Client: The target is the plasmid stabilization protein from Aquimarina: MVLKTALQFAKDFKSIKDVSLRHKVKHVLESLKTAKSVNDVPHFKKINGNDKAYKMGIGFYYLVGIITSEQEITLMRLLHRDQVLQVIKNT

The starting antibody Fv, numbered sequentially along each chain, is: VH: DVQLVESGGGLVQPGGSRKLSCSASGFTIEDYWLHWVRQAPEKGLEWVAYIEDESGGKYYADTVKGRFTISRDDPKNTLFLQMTSLRSEDTAMYYCVREPAPTSPSGGYFWGQGTTLTVSS VL: DIVMTQATSSVPVTPGESVSISCRSSKSLLLKFGINSLYWFLQRPGQSPQLLIYRASNRESGVPDRFSGSGSGTAFTLTISRLEAEDVGVYYCMQQSEESQTFGAGTKLELK

Folding the sequences together gives this model.
């Protein structure tokens, strides 16, 4: 798949200091790159009220992405679950 | 109404095995993180494990790593805790706990009534 | 793991008084946007725990306004103003800021 990352996602990722969480996130990114389509990545779920927005949980964080085609995803945010409502209110 | 009903407790000998179940009703577990939290007699709360939503990521307290396995069956709306190599210190009330949806305006953790496990010879 | 410390194990109380319960963490629980990943639960005698306060300072729905949470970073306080007899039980703080949850040992409120 074509994997794109927003600037804010890169900032979010850099803020994670836990080595185990960082490794899990990197593993998910590699799985997305090697997948043939979004349907081959079964852990992504649509966010209610948005047909293109998807989430995936990693520890107490959510990986949030926008799927623009069957073979393209843009990673937008990597947020602690306690922050997700604040981000959704701002969009 | 949201309900979580734990079962499968009882008396087990040290070194034994047991599988706890938590049946959910009033919601579908697919979109939720689910936990097991335990409380030894006359003691405080101790987190045991959690399982992510569809991602299936599993996390364990150090005290149970390698002995306990959390799992979920989303079609059956059921959470499980497979326990092996049980010790007397595993004696506790075991609670099933739902974490709130991340989009929820409330922080609402929802707790079941618990099932008691006793590990004794 | 992040260690949660509730220094006081038991507090005898009288209805009508104000009571504060302290909780400290071994690492900061402060996330971006000023959000602390700190929760308060009450376990009344013979009952399952119930959530009182989420994210350090927010009351859960149905929780009376005499309960309030404050603090940030590594130090947090639950305050009960004009305590009622039904407020007795064990109060636990809990964190979930990284990969694991940890609870404080609990502070028991009991009538004098």
């Amino acid at each position: 798949m074509v994997l794109k990352t927003a600037l804010q996602f890169a900032k979010d990722f850099k803020s994670i200091k836990d080595v185990s969480l960082r490794h899990k996130v990197k593993h998910v990114l590699e799985s997305l790159k090697t997948a043939k389509s979004v349907n081959d990545v079964p852990h992504f779920k649509k966010i209610n009220g948005n047909d293109k927005a998807y989430k995936m949980g990693i520890g107490f964080y959510y990986l949030v992405g926008i799927i623009t085609s069957e073979q393209e995803i843009t990673l937008m945010r990597l947020l602690h679950r306690d922050q997700v409502l604040q981000v959704i209110k701002n969009t | 109404d949201v309900q979580l009903v734990e079962s499968g407790g009882g008396l087990v000998q040290p070194g034994g095995s047991r599988k706890l179940s938590c049946s959910a009703s009033g919601f579908t577990i697919e979109d939720y993180w689910l936990h097991w939290v335990r409380q030894a007699p006359e003691k405080g709360l101790e987190w045991v494990a959690y399982i992510e939503d569809e991602s299936g990521g599993k996390y364990y307290a150090d005290t149970v790593k390698g002995r306990f396995t959390i799992s979920r069956d989303d079609p059956k709306n059921t959470l499980f805790l497979q326990m092996t190599s049980l010790r007397s210190e595993d004696t506790a009330m075991y609670y099933c706990v739902r974490e709130p949806a991340p989009t929820s305006p409330s922080g609402g953790y929802f707790w079941g009534q618990g099932t008691t496990l006793t590990v004794s010879s | 793991d992040i260690v949660m410390t509730q220094a006081t194990s038991s507090v005898p109380v009288t209805p009508g008084e104000s009571v504060s319960i302290s909780c400290r963490s071994s690492k900061s629980l402060l996330l971006k946007f000023g959000i602390n990943s700190l929760y308060w639960f009450l376990q009344r005698p013979g009952q399952s725990p119930q959530l009182l306060i989420y994210r350090a300072s927010n009351r859960e729905s149905g929780v009376p306004d005499r309960f309030s949470g404050s603090g940030s970073g590594t130090a947090f306080t639950l305050t009960i103003s004009r305590l009622e007899a039904e407020d007795v039980g064990v109060y636990y703080c809990m964190q979930q800021s990284e990969e694991s949850q940890t609870f404080g040992a609990g502070t028991k409120l009991e009538l004098k």

Consultant: The structures and outcomes here are what a structure prediction model expects, and real binding may differ.

Client: What happens with L:Y39->D in the light chain?

Consultant: L:Y39, in CDR-L1, lies against the target's D82 and hydrogen bonds to it. The variant ranks lower than the starting design, and the model cannot place it on the target with confidence. Aspartate probably falls short of the tyrosine's reach and brings a negative charge near another.

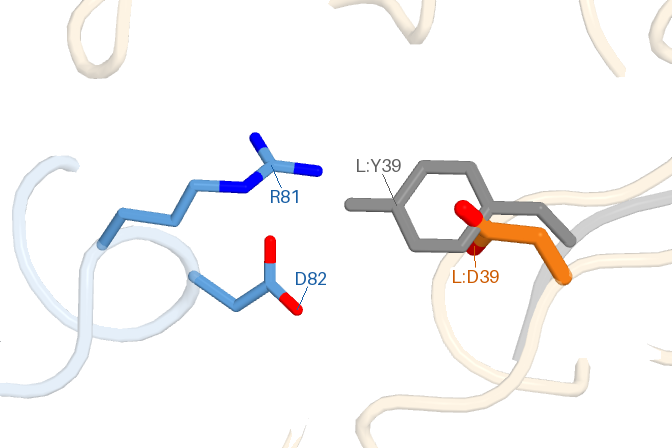
L:Y39->D near target R81 and D82, with the old side chain gray, the new one orange and target residues blue. Each close-up shows one of several predicted models, with close polar atoms joined by dashes; the text counts only contacts that most of the models share.

Client: And L:S37->D, in the same loop?

Consultant: L:S37 also hydrogen bonds to target D82. Predicted binding is reduced, and no reliable binding mode emerges. A small hydroxyl can donate a hydrogen bond to a carboxylate, whereas a second carboxylate would likely repel it.

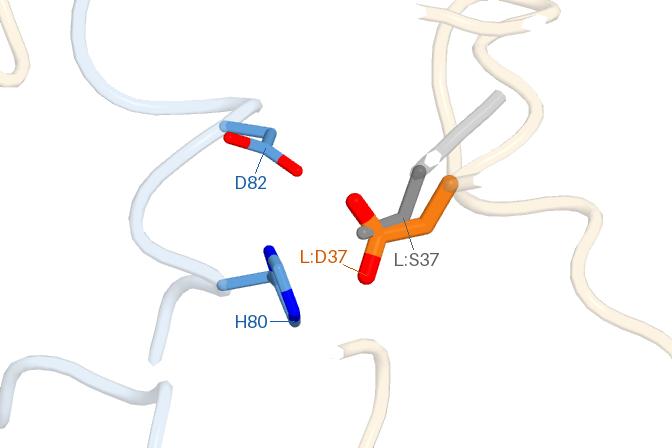
L:S37->D with target H80 and D82.

Client: How about L:I35->K together with L:R55->Y?

Consultant: L:I35, in CDR-L1, rests on target D82 and Q83. L:R55, in CDR-L2, packs against D82, forms a salt bridge with it and hydrogen bonds to its backbone. This pair scores below the starting design. Its placement is uncertain, so the new contacts are unknown. Losing the arginine's charge is a plausible cause, but the effects of the two substitutions cannot be separated.

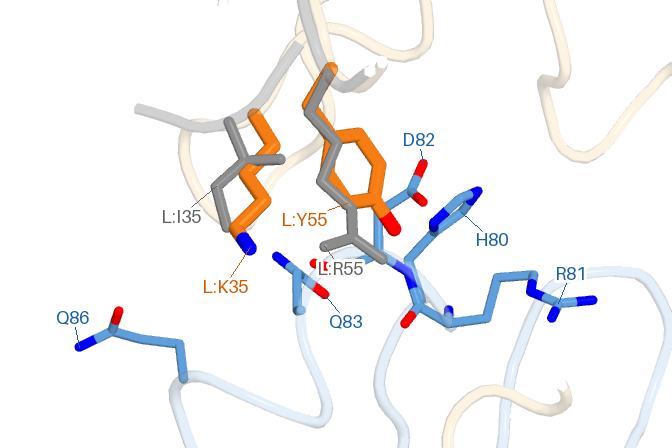
L:I35->K and L:R55->Y laid onto the earlier design's pose, with target H80, R81, D82, Q83 and Q86.

Client: What does H:E54->D do in the heavy chain?

Consultant: H:E54, in CDR-H2, leans on target K45. The variant ranks higher and becomes the best design so far. Aspartate keeps the negative charge but only grazes K45. Elsewhere, H:S55 loses a backbone hydrogen bond to target H43, and H:E99 stops packing against target R81. The shorter side chain may suit the loop better, but the contacts do not explain the gain.

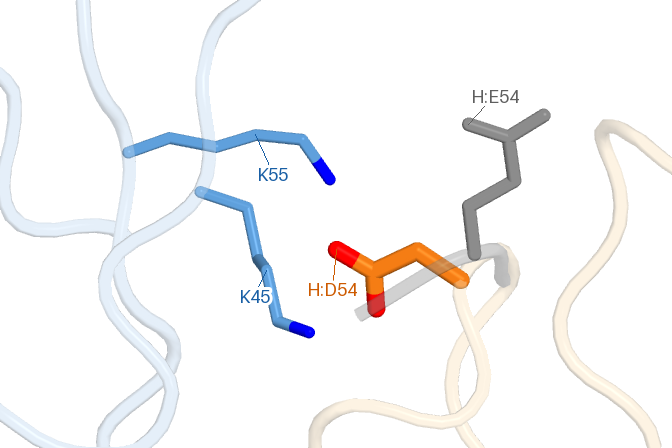
H:E54->D near target K45 and K55, with the old binder laid onto the new pose.

Client: With H:D54 in place, what about H:D53->V next door?

Consultant: H:D53 forms a salt bridge with target K55. Predicted binding is reduced relative to the best design so far. Valine finds no lasting contact, and other links disappear, including a backbone hydrogen bond from H:P100 to target R81 and a salt bridge from L:K27 to target D18. The charge pair with K55 probably helps hold the loop in position.

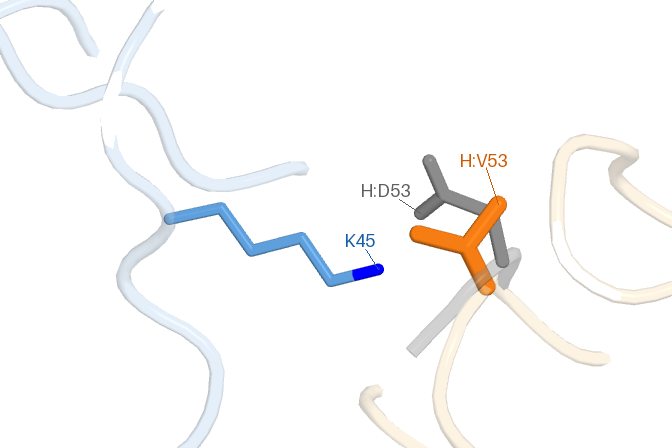
H:D53->V near target K45, with the old binder laid onto the new pose.

Client: How does L:K32->S fare?

Consultant: L:K32, in CDR-L1, makes a salt bridge with target D12 and touches S15, though it also sits near the positive R77. The variant scores below the best design so far. Serine merely brushes target Q83, and the link between L:K27 and target D18 goes too. The long reach to D12 seems to be worth more than relief from any repulsion by R77.

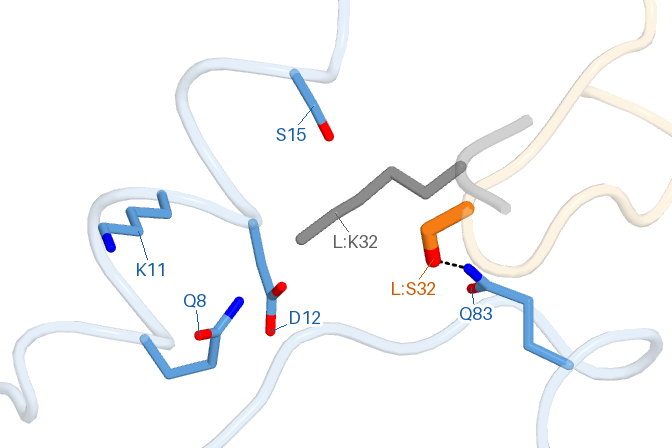
L:K32->S with target Q8, K11, D12, S15 and Q83.

Client: What about H:S104->V?

Consultant: H:S104, in CDR-H3, has only a glancing contact with target L85. The variant ranks far lower, and its position on the target becomes uncertain. So faint a contact cannot account for that. Valine branches close to the backbone and might disturb the loop's shape, although this is a guess.

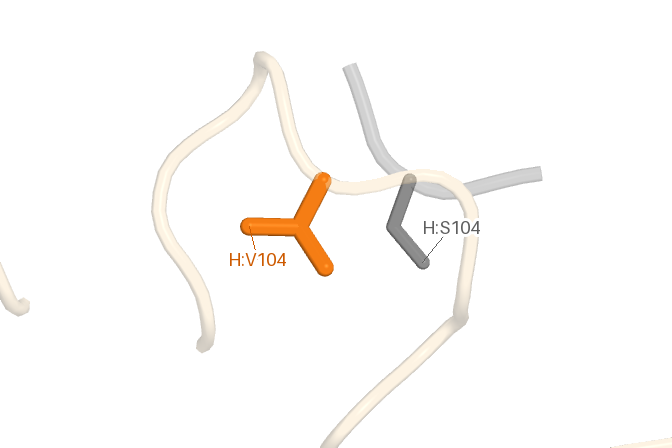
H:S104->V, with no target residue close enough to be drawn.

Client: Suppose H:Y50->A is combined with L:S37->H?

Consultant: In the best design so far, H:Y50 of CDR-H2 packs against target F60 and hydrogen bonds to the backbone of G59, while L:S37 bonds to target D82. Predicted binding is greatly reduced, with no dependable placement. Alanine removes an aromatic partner for F60, and histidine may crowd D82. Either could be responsible, though both replacements for L:S37 are larger than serine, consistent with a tight space.

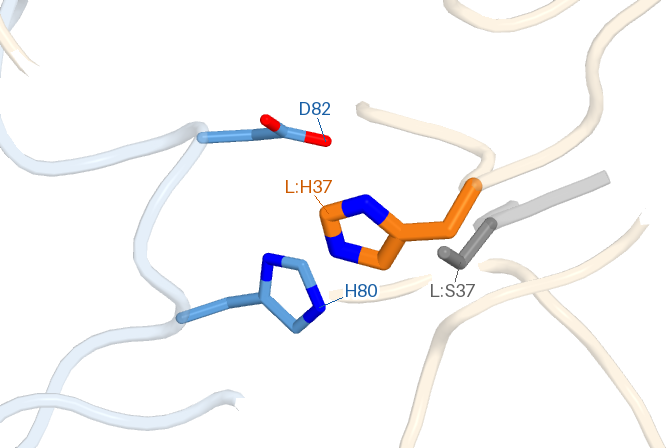
L:S37->H with target H80 and D82.

Client: And H:Y50->F with L:L31->T?

Consultant: H:Y50 has those same contacts with target G59 and F60, and L:L31, in CDR-L1, lies against the target's histidine H80. This variant scores far below the best design so far, and the model again settles on no trustworthy arrangement. Phenylalanine keeps the ring but lacks the hydroxyl, while threonine offers H80 less nonpolar surface. Neither substitution appears alone, so the cost cannot be assigned.

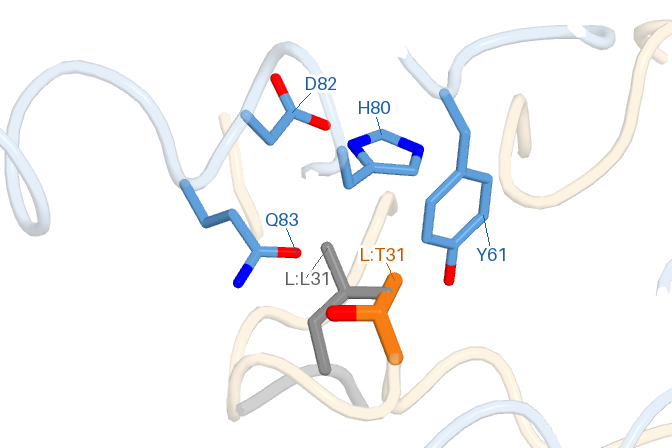
L:L31->T laid onto the earlier design's pose, with target Y61, H80, D82 and Q83.

Client: What comes of H:E52->Q?

Consultant: H:E52, in CDR-H2, sits against target G57. The variant ranks far higher and is now the best design so far. Glutamine keeps that contact and adds a hydrogen bond to the backbone of target G59, although H:G56 loses a backbone bond to target H43. Glycines leave the main chain exposed, and an amide can donate a hydrogen bond to it where a carboxylate cannot. That, perhaps with the removal of a charge from a close contact, likely explains the gain.

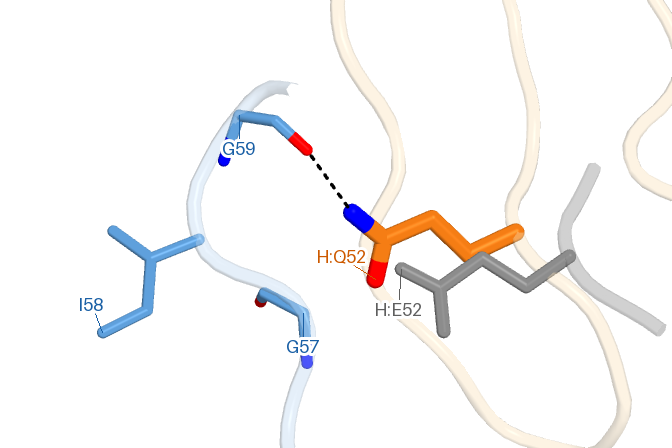
H:E52->Q with target G57, I58 and G59.

Client: Building on H:Q52, what about H:W33->F plus H:D53->R?

Consultant: H:W33, in CDR-H1, packs against target F60, Y62 and R81 and hydrogen bonds to Y62. H:D53 pairs with target K55. Predicted binding is sharply reduced. Phenylalanine still touches Y62 and R81 but loses F60 and the hydrogen bond, and arginine puts a positive charge beside K55. Both may contribute, and the earlier valine result supports a need for the acid at H:D53.

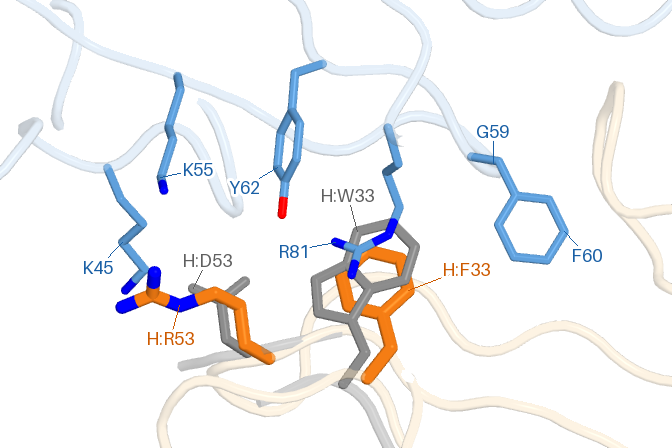
H:W33->F and H:D53->R with target K45, K55, G59, F60, Y62 and R81.

Client: How do H:G57->D and L:S100->P do together?

Consultant: H:G57, in CDR-H2, just grazes target H43, and L:S100, in CDR-L3, does the same to target F60. The pair ranks far lower than the best design so far. Aspartate lightly touches target H43 and G57, and proline makes no consistent contact. The surrounding interface shifts: H:T103 gains packing on target I88, for example, while H:H35 loses target F60 and L:E98 loses target L21. Removing a glycine or adding a proline restricts the backbone, so either loop may be distorted.

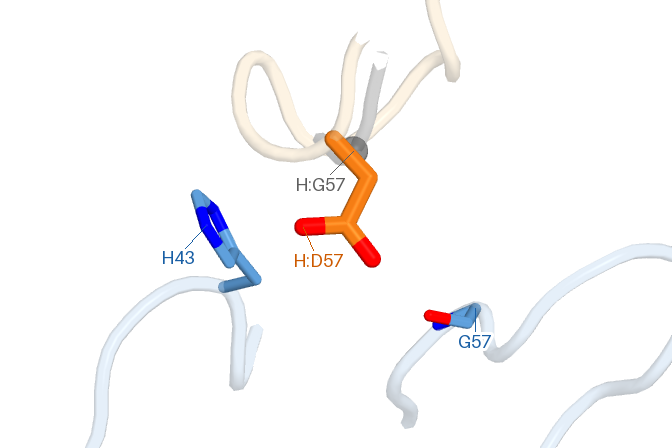
H:G57->D with target H43 and G57.

Client: What does L:R55->V do alone?

Consultant: L:R55 packs against target D82 and forms a salt bridge with it. The variant scores far below the best design so far. Valine still touches D82 but cannot pair with its charge, and L:F33 loses its hold on target Q86 and V87. This suggests that touching D82 is not enough and the positive charge matters, which also fits the earlier variant with tyrosine here.

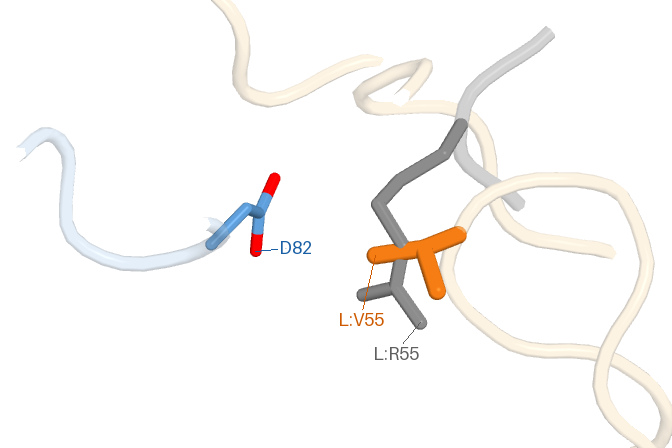
L:R55->V with target D82.

Client: What about H:P100->I?

Consultant: H:P100, in CDR-H3, hydrogen bonds through its backbone to target R81. Predicted binding is essentially unchanged, so the proline stays. Isoleucine makes the same bond, and L:R55 gains one to the backbone of target D82 without evident benefit. A main-chain contact probably depends little on which of these side chains is attached.

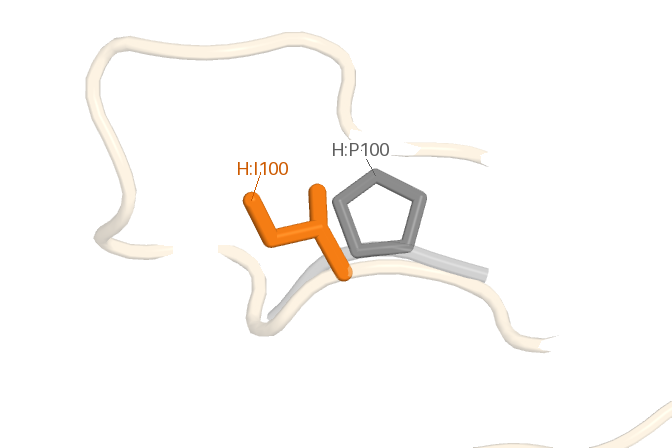
H:P100->I, with no target residue near enough to be drawn.

Client: And L:S97->L with L:S100->Y?

Consultant: Both are in CDR-L3, where L:S97 makes a backbone hydrogen bond to target H80 and L:S100 skims target F60. The variant ranks higher and takes over as the best design so far, carrying both substitutions forward. Leucine retains the backbone bond, and tyrosine still hardly meets F60, so the contacts leave the gain unexplained. The larger side chains might steady the loop, but neither can be credited separately.

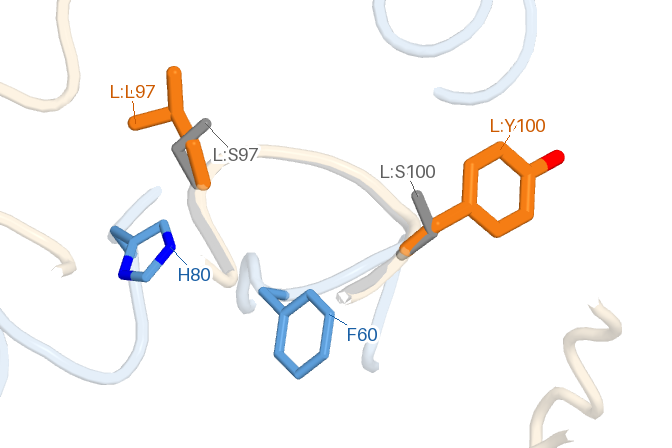
L:S97->L and L:S100->Y with target F60 and H80.

Client: What does H:P100->I do on this new background?

Consultant: H:P100 still has its backbone bond to target R81. The variant ranks about level with the best design so far, and proline is retained. Isoleucine again preserves the bond, reinforcing the inference that the backbone does the work here.

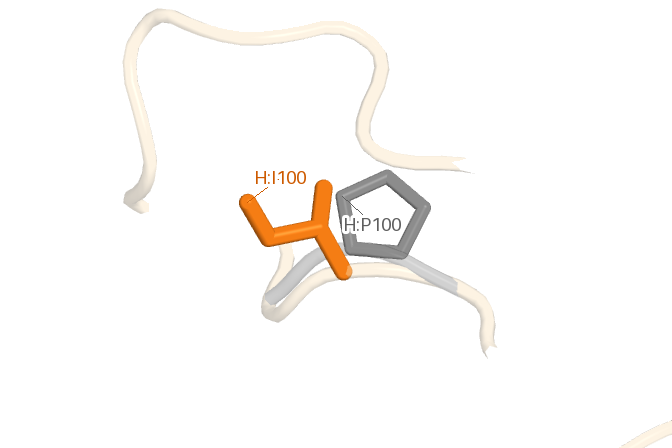
H:P100->I on the updated design, with no target residue close enough to show.

Client: Which design is best overall?

Consultant: The one with H:E52->Q, H:E54->D, L:S97->L and L:S100->Y. It ranks far higher than the start, and its interface is predicted with confidence.

Its sequence is: VH: DVQLVESGGGLVQPGGSRKLSCSASGFTIEDYWLHWVRQAPEKGLEWVAYIQDDSGGKYYADTVKGRFTISRDDPKNTLFLQMTSLRSEDTAMYYCVREPAPTSPSGGYFWGQGTTLTVSS VL: DIVMTQATSSVPVTPGESVSISCRSSKSLLLKFGINSLYWFLQRPGQSPQLLIYRASNRESGVPDRFSGSGSGTAFTLTISRLEAEDVGVYYCMQQLEEYQTFGAGTKLELK

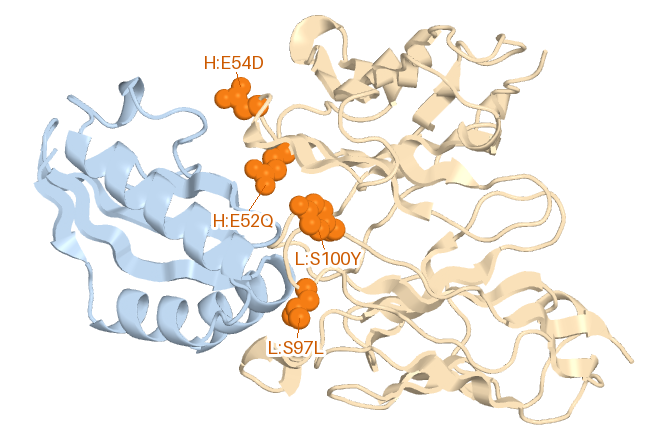
The whole final complex, with the target pale blue, the binder pale orange and the side chains that differ from the start as orange spheres.

Client: So what does this target want from a binder?

Consultant: Around target D82, the predictions favor hydrogen bond donors and a positive charge: the small L:S37, the longer L:Y39 and the arginine L:R55. Around target G59, F60, Y62 and R81, they favor keeping the aromatic H:W33 and H:Y50, though these change only alongside other substitutions. The clearest gain comes from a neutral amide, H:Q52, bonding to the target's exposed G59 backbone.

Complementary charges flank these patches, with H:D53 facing target K55 and L:K32 facing target D12. H:E99 also pairs with target R81 and L:E99 with target K24, but no variant tests them. The predictions also prefer the shorter acid H:D54, and L:L97 with L:Y100 as a pair, while H:P100 tolerates isoleucine.

They argue against placing an acid beside target D82, a base beside target K55, or giving up the tested salt bridges. Lightly contacting loop positions call for care too, since valine at H:S104, and H:G57->D combined with L:S100->P, both greatly reduce predicted binding.